An arginine stands out in the binding site of the target, the cell division protein ZapA from Spirochaetota. It projects from a helical surface, with an exposed phenylalanine to one side and a strip of aliphatic side chains to the other.

Target sequence: MDKTEISFEKKPAIVRRLSSLAGIRRELARVYEEAKGAGADSERVQYYRALTFILTSCAEVLRNEKIEKLEDRLQALEAAKEEAEEGTND

Starting minibinder, 93 residues: SKKEIKALRKLISKLKKANKLIQELNLAISTGSLSPKEAKKKIKELRKVLKEIKKDLKKDSPLFSKKTVKELKDIYKNLVADAKGLIKYYENN

Here is the predicted structure of the unmutated complex.
Amino acid sequence: MDKTEISFEKKPAIVRRLSSLAGIRRELARVYEEAKGAGADSERVQYYRALTFILTSCAEVLRNEKIEKLEDRLQALEAAKEEAEEGTND
Amino acid sequence: SKKEIKALRKLISKLKKANKLIQELNLAISTGSLSPKEAKKKIKELRKVLKEIKKDLKKDSPLFSKKTVKELKDIYKNLVADAKGLIKYYENN
Repeated sequence: MDKTEISFEKKPAIVRRLSSLAGIRRELARVYEEAKGAGADSERVQYYRALTFILTSCAEVLRNEKIEKLEDRLQALEAAKEEAEEGTND
Repeated sequence: SKKEIKALRKLISKLKKANKLIQELNLAISTGSLSPKEAKKKIKELRKVLKEIKKDLKKDSPLFSKKTVKELKDIYKNLVADAKGLIKYYENN
């Protein structure tokens, strides 16, 4: 069974892999293995350096998104504390 | 709780700092913009921040929900993995 026959209706596999930190780490490992086998010619070195930077930039964005979720939770905790203090009739 | 709010705020601040240091180092690799001395200084700062995050997680985890601890540890683990790669790079170059 060919699982790729409806590619126009689905996100490319690379986009799915870049949507998680685990996926990004797998892509970095793949880039490393390809770079290791490719030798040291200048064009290929620049290509792999660019790919690595793109992948690490994606990881930074995803980490920022996770940190934003924690910031939202912090704000909710602060708001709940403030409401409890306002609801207290001293 | 007041203790939970304070502890979480501190951890979030340090996670942000570590994330920024990692990307600054990655950009420096891409552009060649840091001297070896400057890179060594940033690596030292990164190590210090990650060590502080580890200490704070161990001390303050009982203050947080299980979900919050899992999320903090997930981000921390990923930061450490990326930092190890950067440290190896700059130690070999």

This arginine, target Arg63, meets helices 1 and 3 of the starting binder. All structures and binding changes described here are computed predictions, not experimental observations. Each candidate is made from the current lead and compared with it.

## Candidate 1: S30A

In predicted binding, S30A puts the binder roughly on par with the starting design, which remains the lead. Serine and alanine at this helix 1 position both rest against target Phe53, so the hydroxyl appears dispensable.

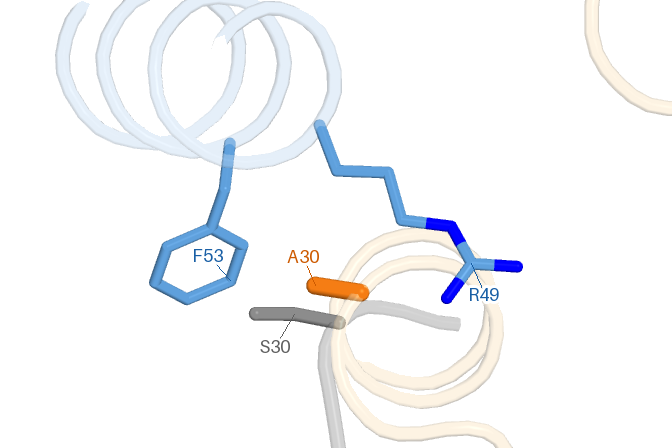
S30A beside target Arg49 and Phe53, with the old side chain in gray, the new one in orange and target residues in blue. In every panel, a dashed line is a polar contact in that particular model; the discussion ignores those that don't recur across predictions.

## Candidate 2: N19W, Q23L, T68D

Introducing N19W, Q23L and T68D brings a decline in modelled binding, and the lead is unchanged. On helix 1, tryptophan and leucine still touch the target but forfeit hydrogen bonds to its Arg63, Asn64 and Ser57. On helix 3, Asp68 replaces a hydrogen bond to target Arg73 with a salt bridge. Hydrophobic groups may suit the polar patch poorly, although no mutation is isolated.

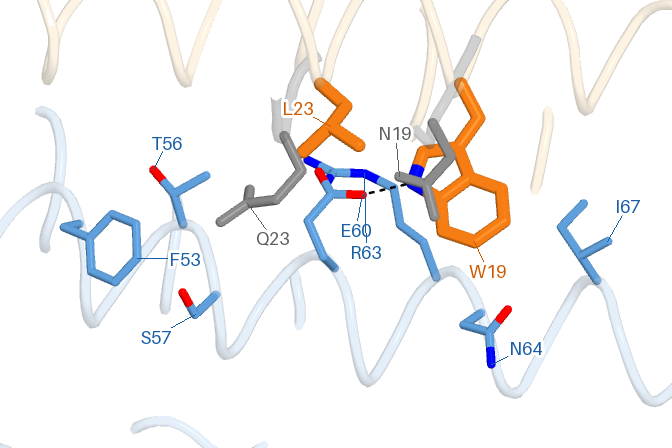
N19W and Q23L with target Ser57, Glu60, Arg63, Asn64 and Ile67.

## Candidate 3: E4M, I12W, L15T

The model suggests that E4M, I12W and L15T leave affinity far lower than before, and they are discarded. In the lead's helix 1, Glu4 lies against target Leu77, Ile12 fits among target Leu70, Glu71 and Leu74, and Leu15 grazes target Ile67 and Leu70. The variant cannot be placed reliably, so crowding by the tryptophan is only a conjecture.

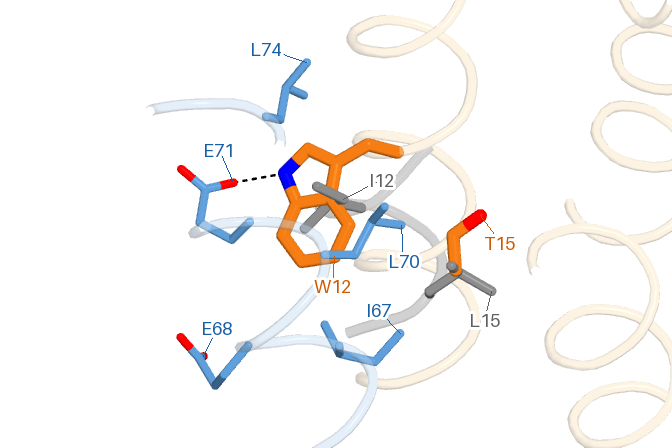
I12W and L15T with target Ile67, Leu70, Glu71 and Leu74.

## Candidate 4: R9K, E71Y, N78Y

With R9K, E71Y and N78Y, binding drops according to the model, so the lead stands. Binder Lys9 preserves the salt bridge to target Glu78. On helix 3, Tyr71 gives up a salt bridge to target Arg73 for contact with target Lys66, Lys69 and Leu70, while Tyr78 reaches target Arg25 but lacks the hydrogen bond to target Arg63. The bridge from binder Asp74 to target Lys66 also disappears. These polar losses may outweigh the added packing.

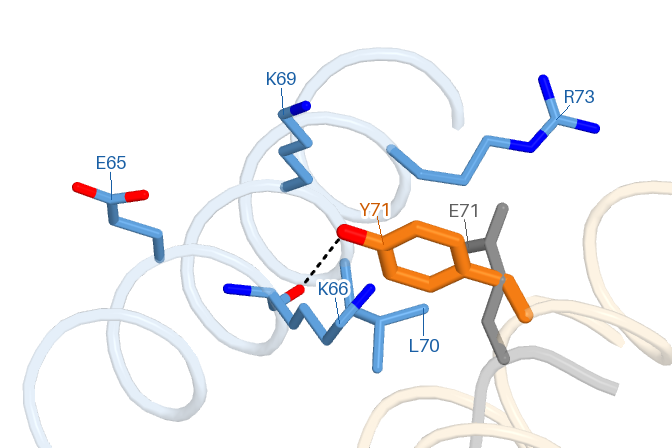
E71Y with target Lys66, Lys69, Leu70 and Arg73.

## Candidate 5: L72E

For the L72E variant, computed affinity holds about steady, and the mutation is not retained. Glutamate on helix 3 contacts target Leu70 as leucine does, perhaps through its methylene groups.

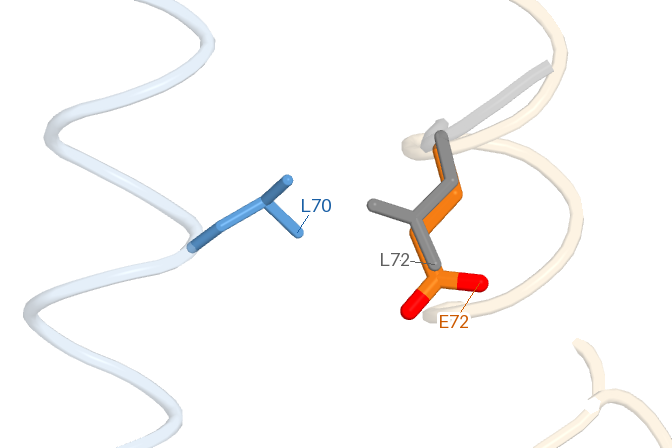
L72E beside target Leu70.

## Candidate 6: L15V, Q23E, L27F

L15V, Q23E and L27F are expected to leave binding comparable to that of the current lead, which stays. Along helix 1, Val15 sits more firmly on target Ile67, whereas Phe27 only brushes target Phe53. Binder Glu23 loses the hydrogen bond to target Ser57 and places a negative charge beside target Glu60. Small gains and losses may cancel.

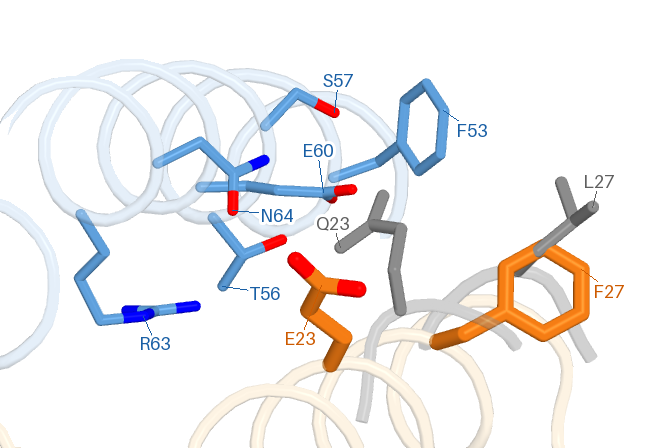
Q23E and L27F with target Phe53, Ser57 and Glu60.

## Candidate 7: E71R

Introducing E71R yields no clear shift in predicted binding, and it is not carried forward. This helix 3 residue abandons its salt bridge with target Arg73 and lies along target Lys69 and Leu70. Binder Glu4 pairs with that arginine instead, which may compensate.

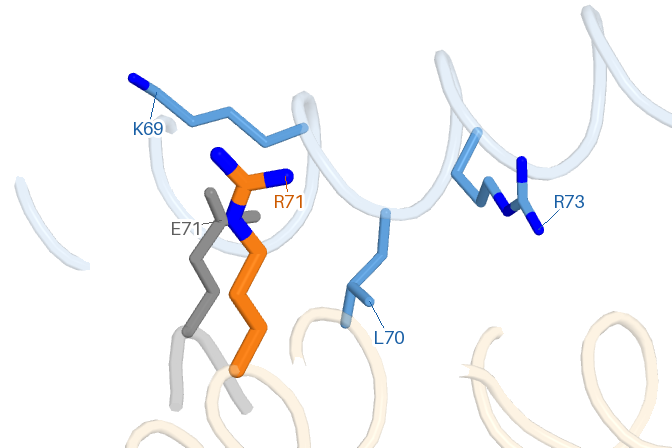
E71R with target Lys69, Leu70 and Arg73.

## Candidate 8: L79Y

The model suggests that L79Y leaves affinity higher than before, and this candidate becomes the lead. Both side chains pack against target Arg63 from helix 3, but the surroundings change. Binder Gln23 gains hydrogen bonds to target Glu60 and Arg63, and binder Ile29 reaches target Thr52, while binder Asn78 and Asp82 lose their polar links to the arginine. The benefit may be indirect, as no single contact explains it.

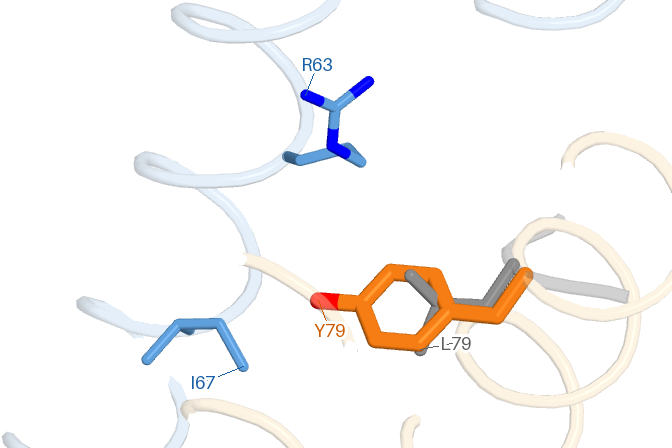
L79Y with target Arg63 and Ile67, the old binder superimposed on the new pose.

## Candidate 9: Q23N, N26D, L72I

With Q23N, N26D and L72I, modelled binding rises, and all three join Tyr79 in the lead. On helix 1, Asp26 stays against target Thr56 and adds a salt bridge to target Arg63, to which the shorter Asn23 still hydrogen bonds. On helix 3, Ile72 maintains contact with target Leu70, and Asp82 regains its bridge to the arginine. Flanking that positive charge with carboxylates is a plausible source of the gain, though the mutations are not separated.

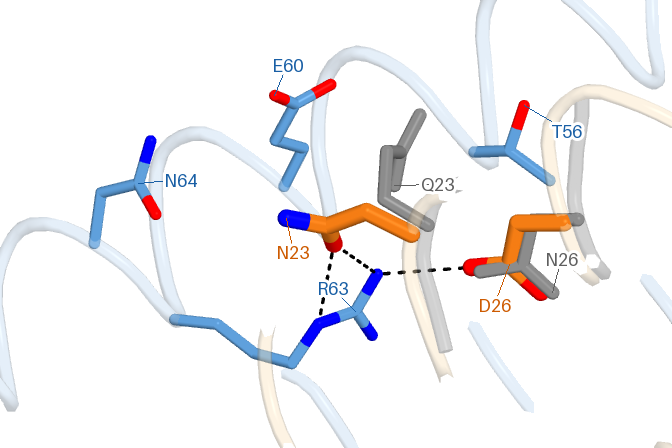
Q23N and N26D with target Thr56, Glu60, Arg63 and Asn64.

## Candidate 10: A81S

For the A81S variant, predicted affinity declines, so alanine stays. Its methyl group on helix 3 rests against target Arg25, which serine scarcely touches. Hydrogen bonds gained by binder Asn19 and Asn23 apparently fail to offset this looser fit.

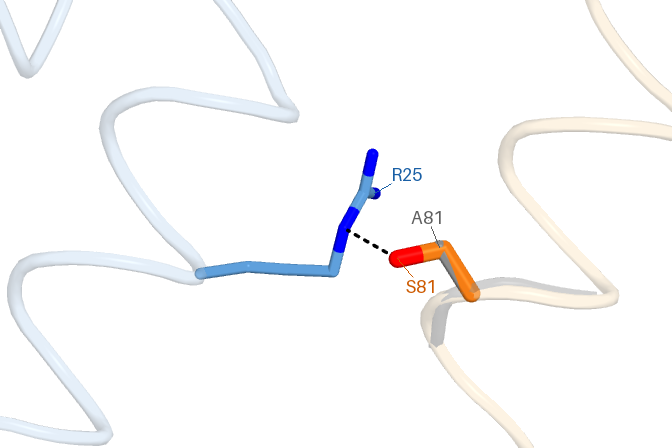
A81S beside target Arg25.

## Candidate 11: L8K, N23S, D74Y

L8K, N23S and D74Y make the binder inferior to the current lead in computed binding, and none is kept. On helix 1, Lys8 still touches target Leu74, and Ser23 hydrogen bonds to target Glu60 and Arg63. On helix 3, Tyr74 reduces a salt bridge with target Lys66 to simple packing, and Asp82 loses its bridge to target Arg63. The missing charge pairs, or a lysine on the hydrophobic strip, could be responsible.

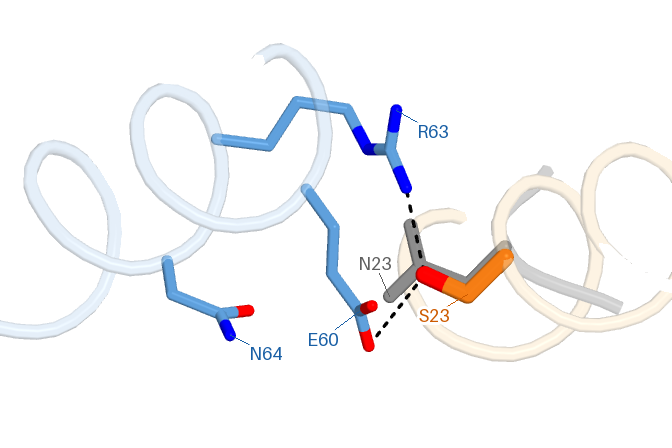
N23S with target Glu60, Arg63 and Asn64.

## Candidate 12: K2E

Introducing K2E produces no appreciable shift in modelled binding, and the lead is unchanged. Glutamate at the start of helix 1 keeps the contact with target Lys81 and adds a salt bridge. So peripheral a pair may be too exposed to water to contribute much.

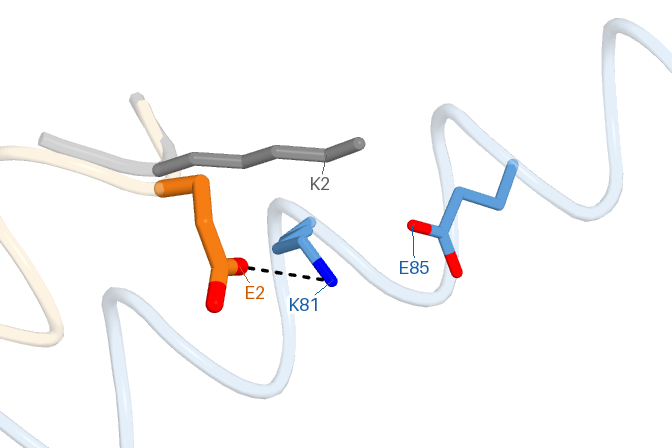
K2E with target Lys81 and Glu85.

## Candidate 13: L8M

The model suggests that L8M leaves affinity about where it was, and leucine is retained. Methionine extends this helix 1 contact from target Leu74 to Leu70 and Arg73 as well. Its greater flexibility may offset the wider reach.

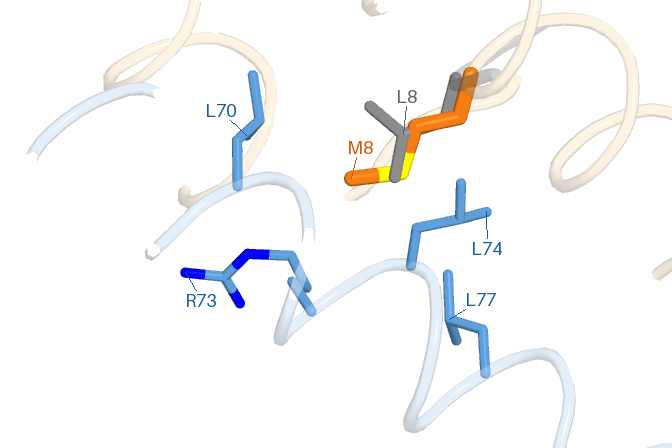
L8M with target Leu70, Arg73, Leu74 and Leu77.

## Candidate 14: I22L, A81S, D82E

With I22L, A81S and D82E, predicted binding drops sharply, and the lead stands. Binder Leu22 meets target Arg63 as isoleucine does. On helix 3, Glu82 keeps the bridge to that arginine but loses the one to target Arg25, from which binder Ser81 also withdraws. The backbone hydrogen bond from binder Asn78 to Arg25 goes too. A81S is unfavorable alone, and further loosening around target Arg25 may deepen the loss.

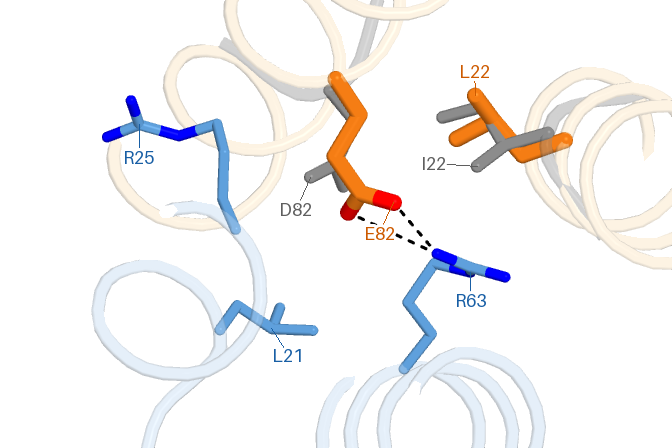
D82E and I22L with target Leu21, Arg25 and Arg63.

## Candidate 15: G85L

For the G85L variant, computed affinity improves, and the mutation enters the lead. Glycine at this helix 3 position has no lasting contact with the target, whereas leucine settles among target Arg25, Leu28, Ala29 and Tyr32. It probably buries a nonpolar patch left vacant, and may also stabilize the helix.

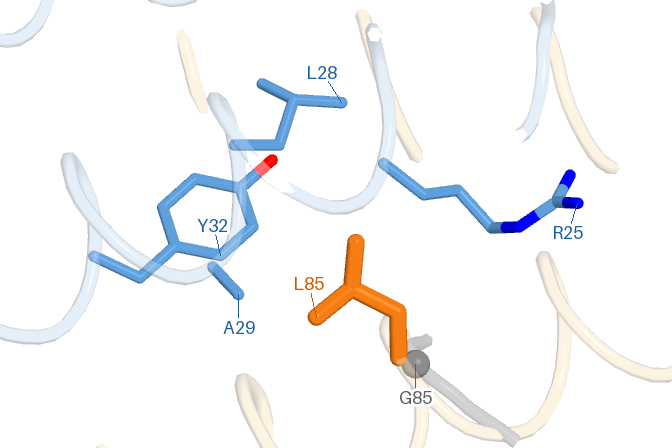
G85L with target Arg25, Leu28, Ala29 and Tyr32.

## Candidate 16: N78Y

In predicted binding, N78Y makes the binder far inferior to the current lead, and it is rejected. Asparagine on helix 3 touches target Leu21 and hydrogen bonds to target Arg25 through both side chain and backbone. Tyrosine spreads over target Leu21, Ala22 and Lys66 without those bonds. As in candidate 4, the ring seems a poor substitute for a compact polar group.

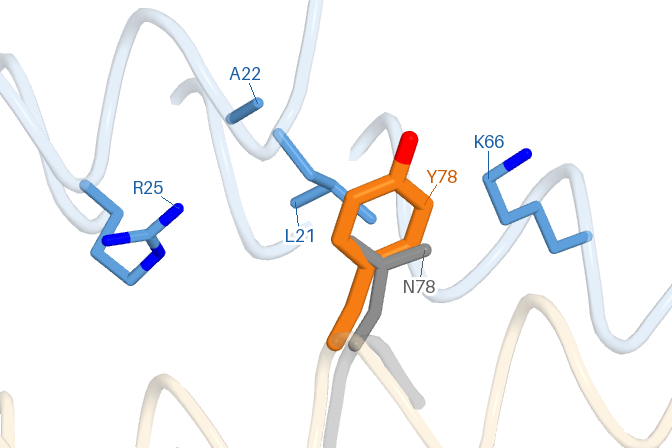
N78Y with target Leu21, Ala22, Arg25 and Lys66.

## Candidate 17: D26N, L85A, Y89R

Introducing D26N, L85A and Y89R gives a decline in modelled binding, so none is adopted. Binder Asn26 cannot form the salt bridge to target Arg63, and binder Ala85 falls short of the patch that leucine fills. Binder Arg89 lies against target Tyr32, as its predecessor does. The first two changes are the likelier causes, but neither is tested alone.

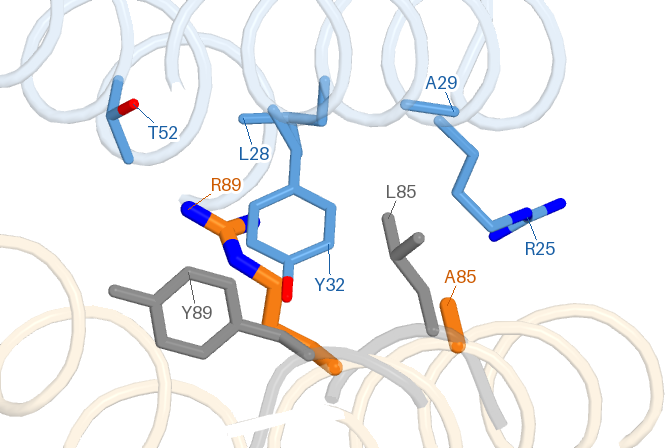
L85A and Y89R with target Arg25, Leu28, Ala29, Tyr32 and Thr52.

## Candidate 18: K2R

The model suggests that K2R leaves affinity essentially unchanged, and lysine stays. Arginine at the tip of helix 1 still touches target Lys81, now with the like charges close together. Taken with K2E, this implies that charge matters little here.

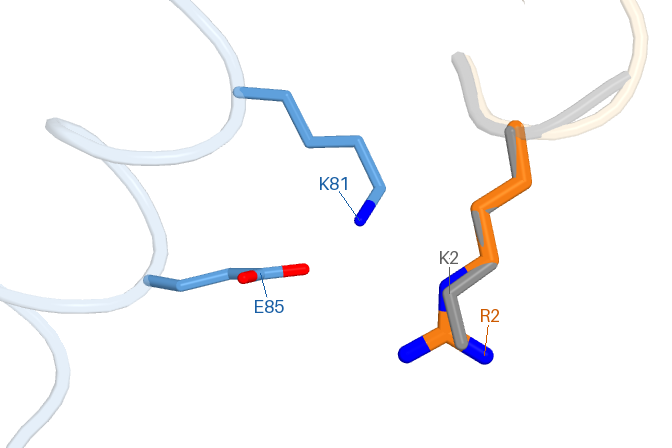
K2R with target Lys81 and Glu85.

## Candidate 19: Y79Q

With Y79Q, binding holds roughly steady according to the model, and tyrosine remains. Glutamine on helix 3 loses the contact with target Arg63, and binder Asn19 loses its hydrogen bonds to target Arg63 and Asn64. New packing by binder Leu15, Asn19 and Ser30 may compensate. In this background the aromatic ring appears unnecessary.

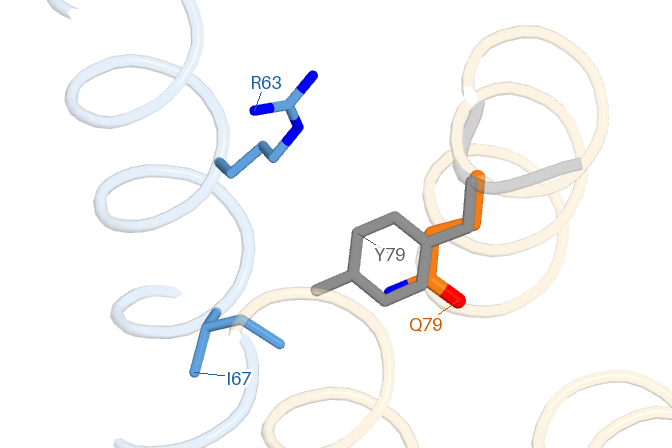
Y79Q with target Arg63 and Ile67.

## The resulting design

The best design is candidate 15, which carries Q23N, N26D, L72I, L79Y and G85L. It is predicted to bind far better than the starting design, and its interface is modelled with confidence.

Final sequence: SKKEIKALRKLISKLKKANKLINELDLAISTGSLSPKEAKKKIKELRKVLKEIKKDLKKDSPLFSKKTVKEIKDIYKNYVADAKLLIKYYENN

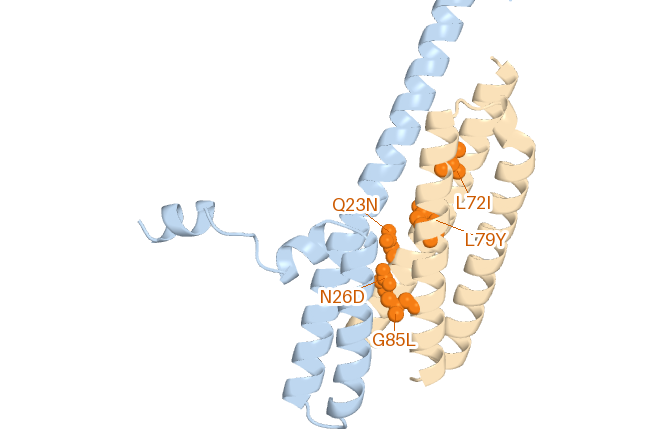
The final complex, with the target in pale blue, the binder in pale orange and side chains that differ from the start as orange spheres.

## What the target wants from a binder

The predictions favor compact polar and acidic side chains around target Arg63 and Arg25. Binder Asn19, Asn23 and Asp26 engage the first, Asn78 and the small nonpolar Ala81 meet the second, and Asp82 bridges both. They also favor aliphatic packing on either side of this network. Binder Leu85 covers the patch at target Leu28, Ala29 and Tyr32, while binder Ile5, Leu8, Ile12 and Ile72 follow the strip of target Leu70, Leu74 and Leu77.

Binder positions 2, 30, 71 and 72 tolerate the single mutations tried, and position 79 accepts tyrosine or glutamine. The changes most clearly disfavored in the model are tyrosine at binder position 78 and serine at 81. Combined mutations argue, less specifically, against tryptophan at 12 or 19, lengthening Asp82, shortening Leu85 and removing the charge of Asp26 or Asp74. Added bulk is predicted to help where it fills a vacant nonpolar patch, and to hurt where it replaces a compact hydrogen-bonding side chain.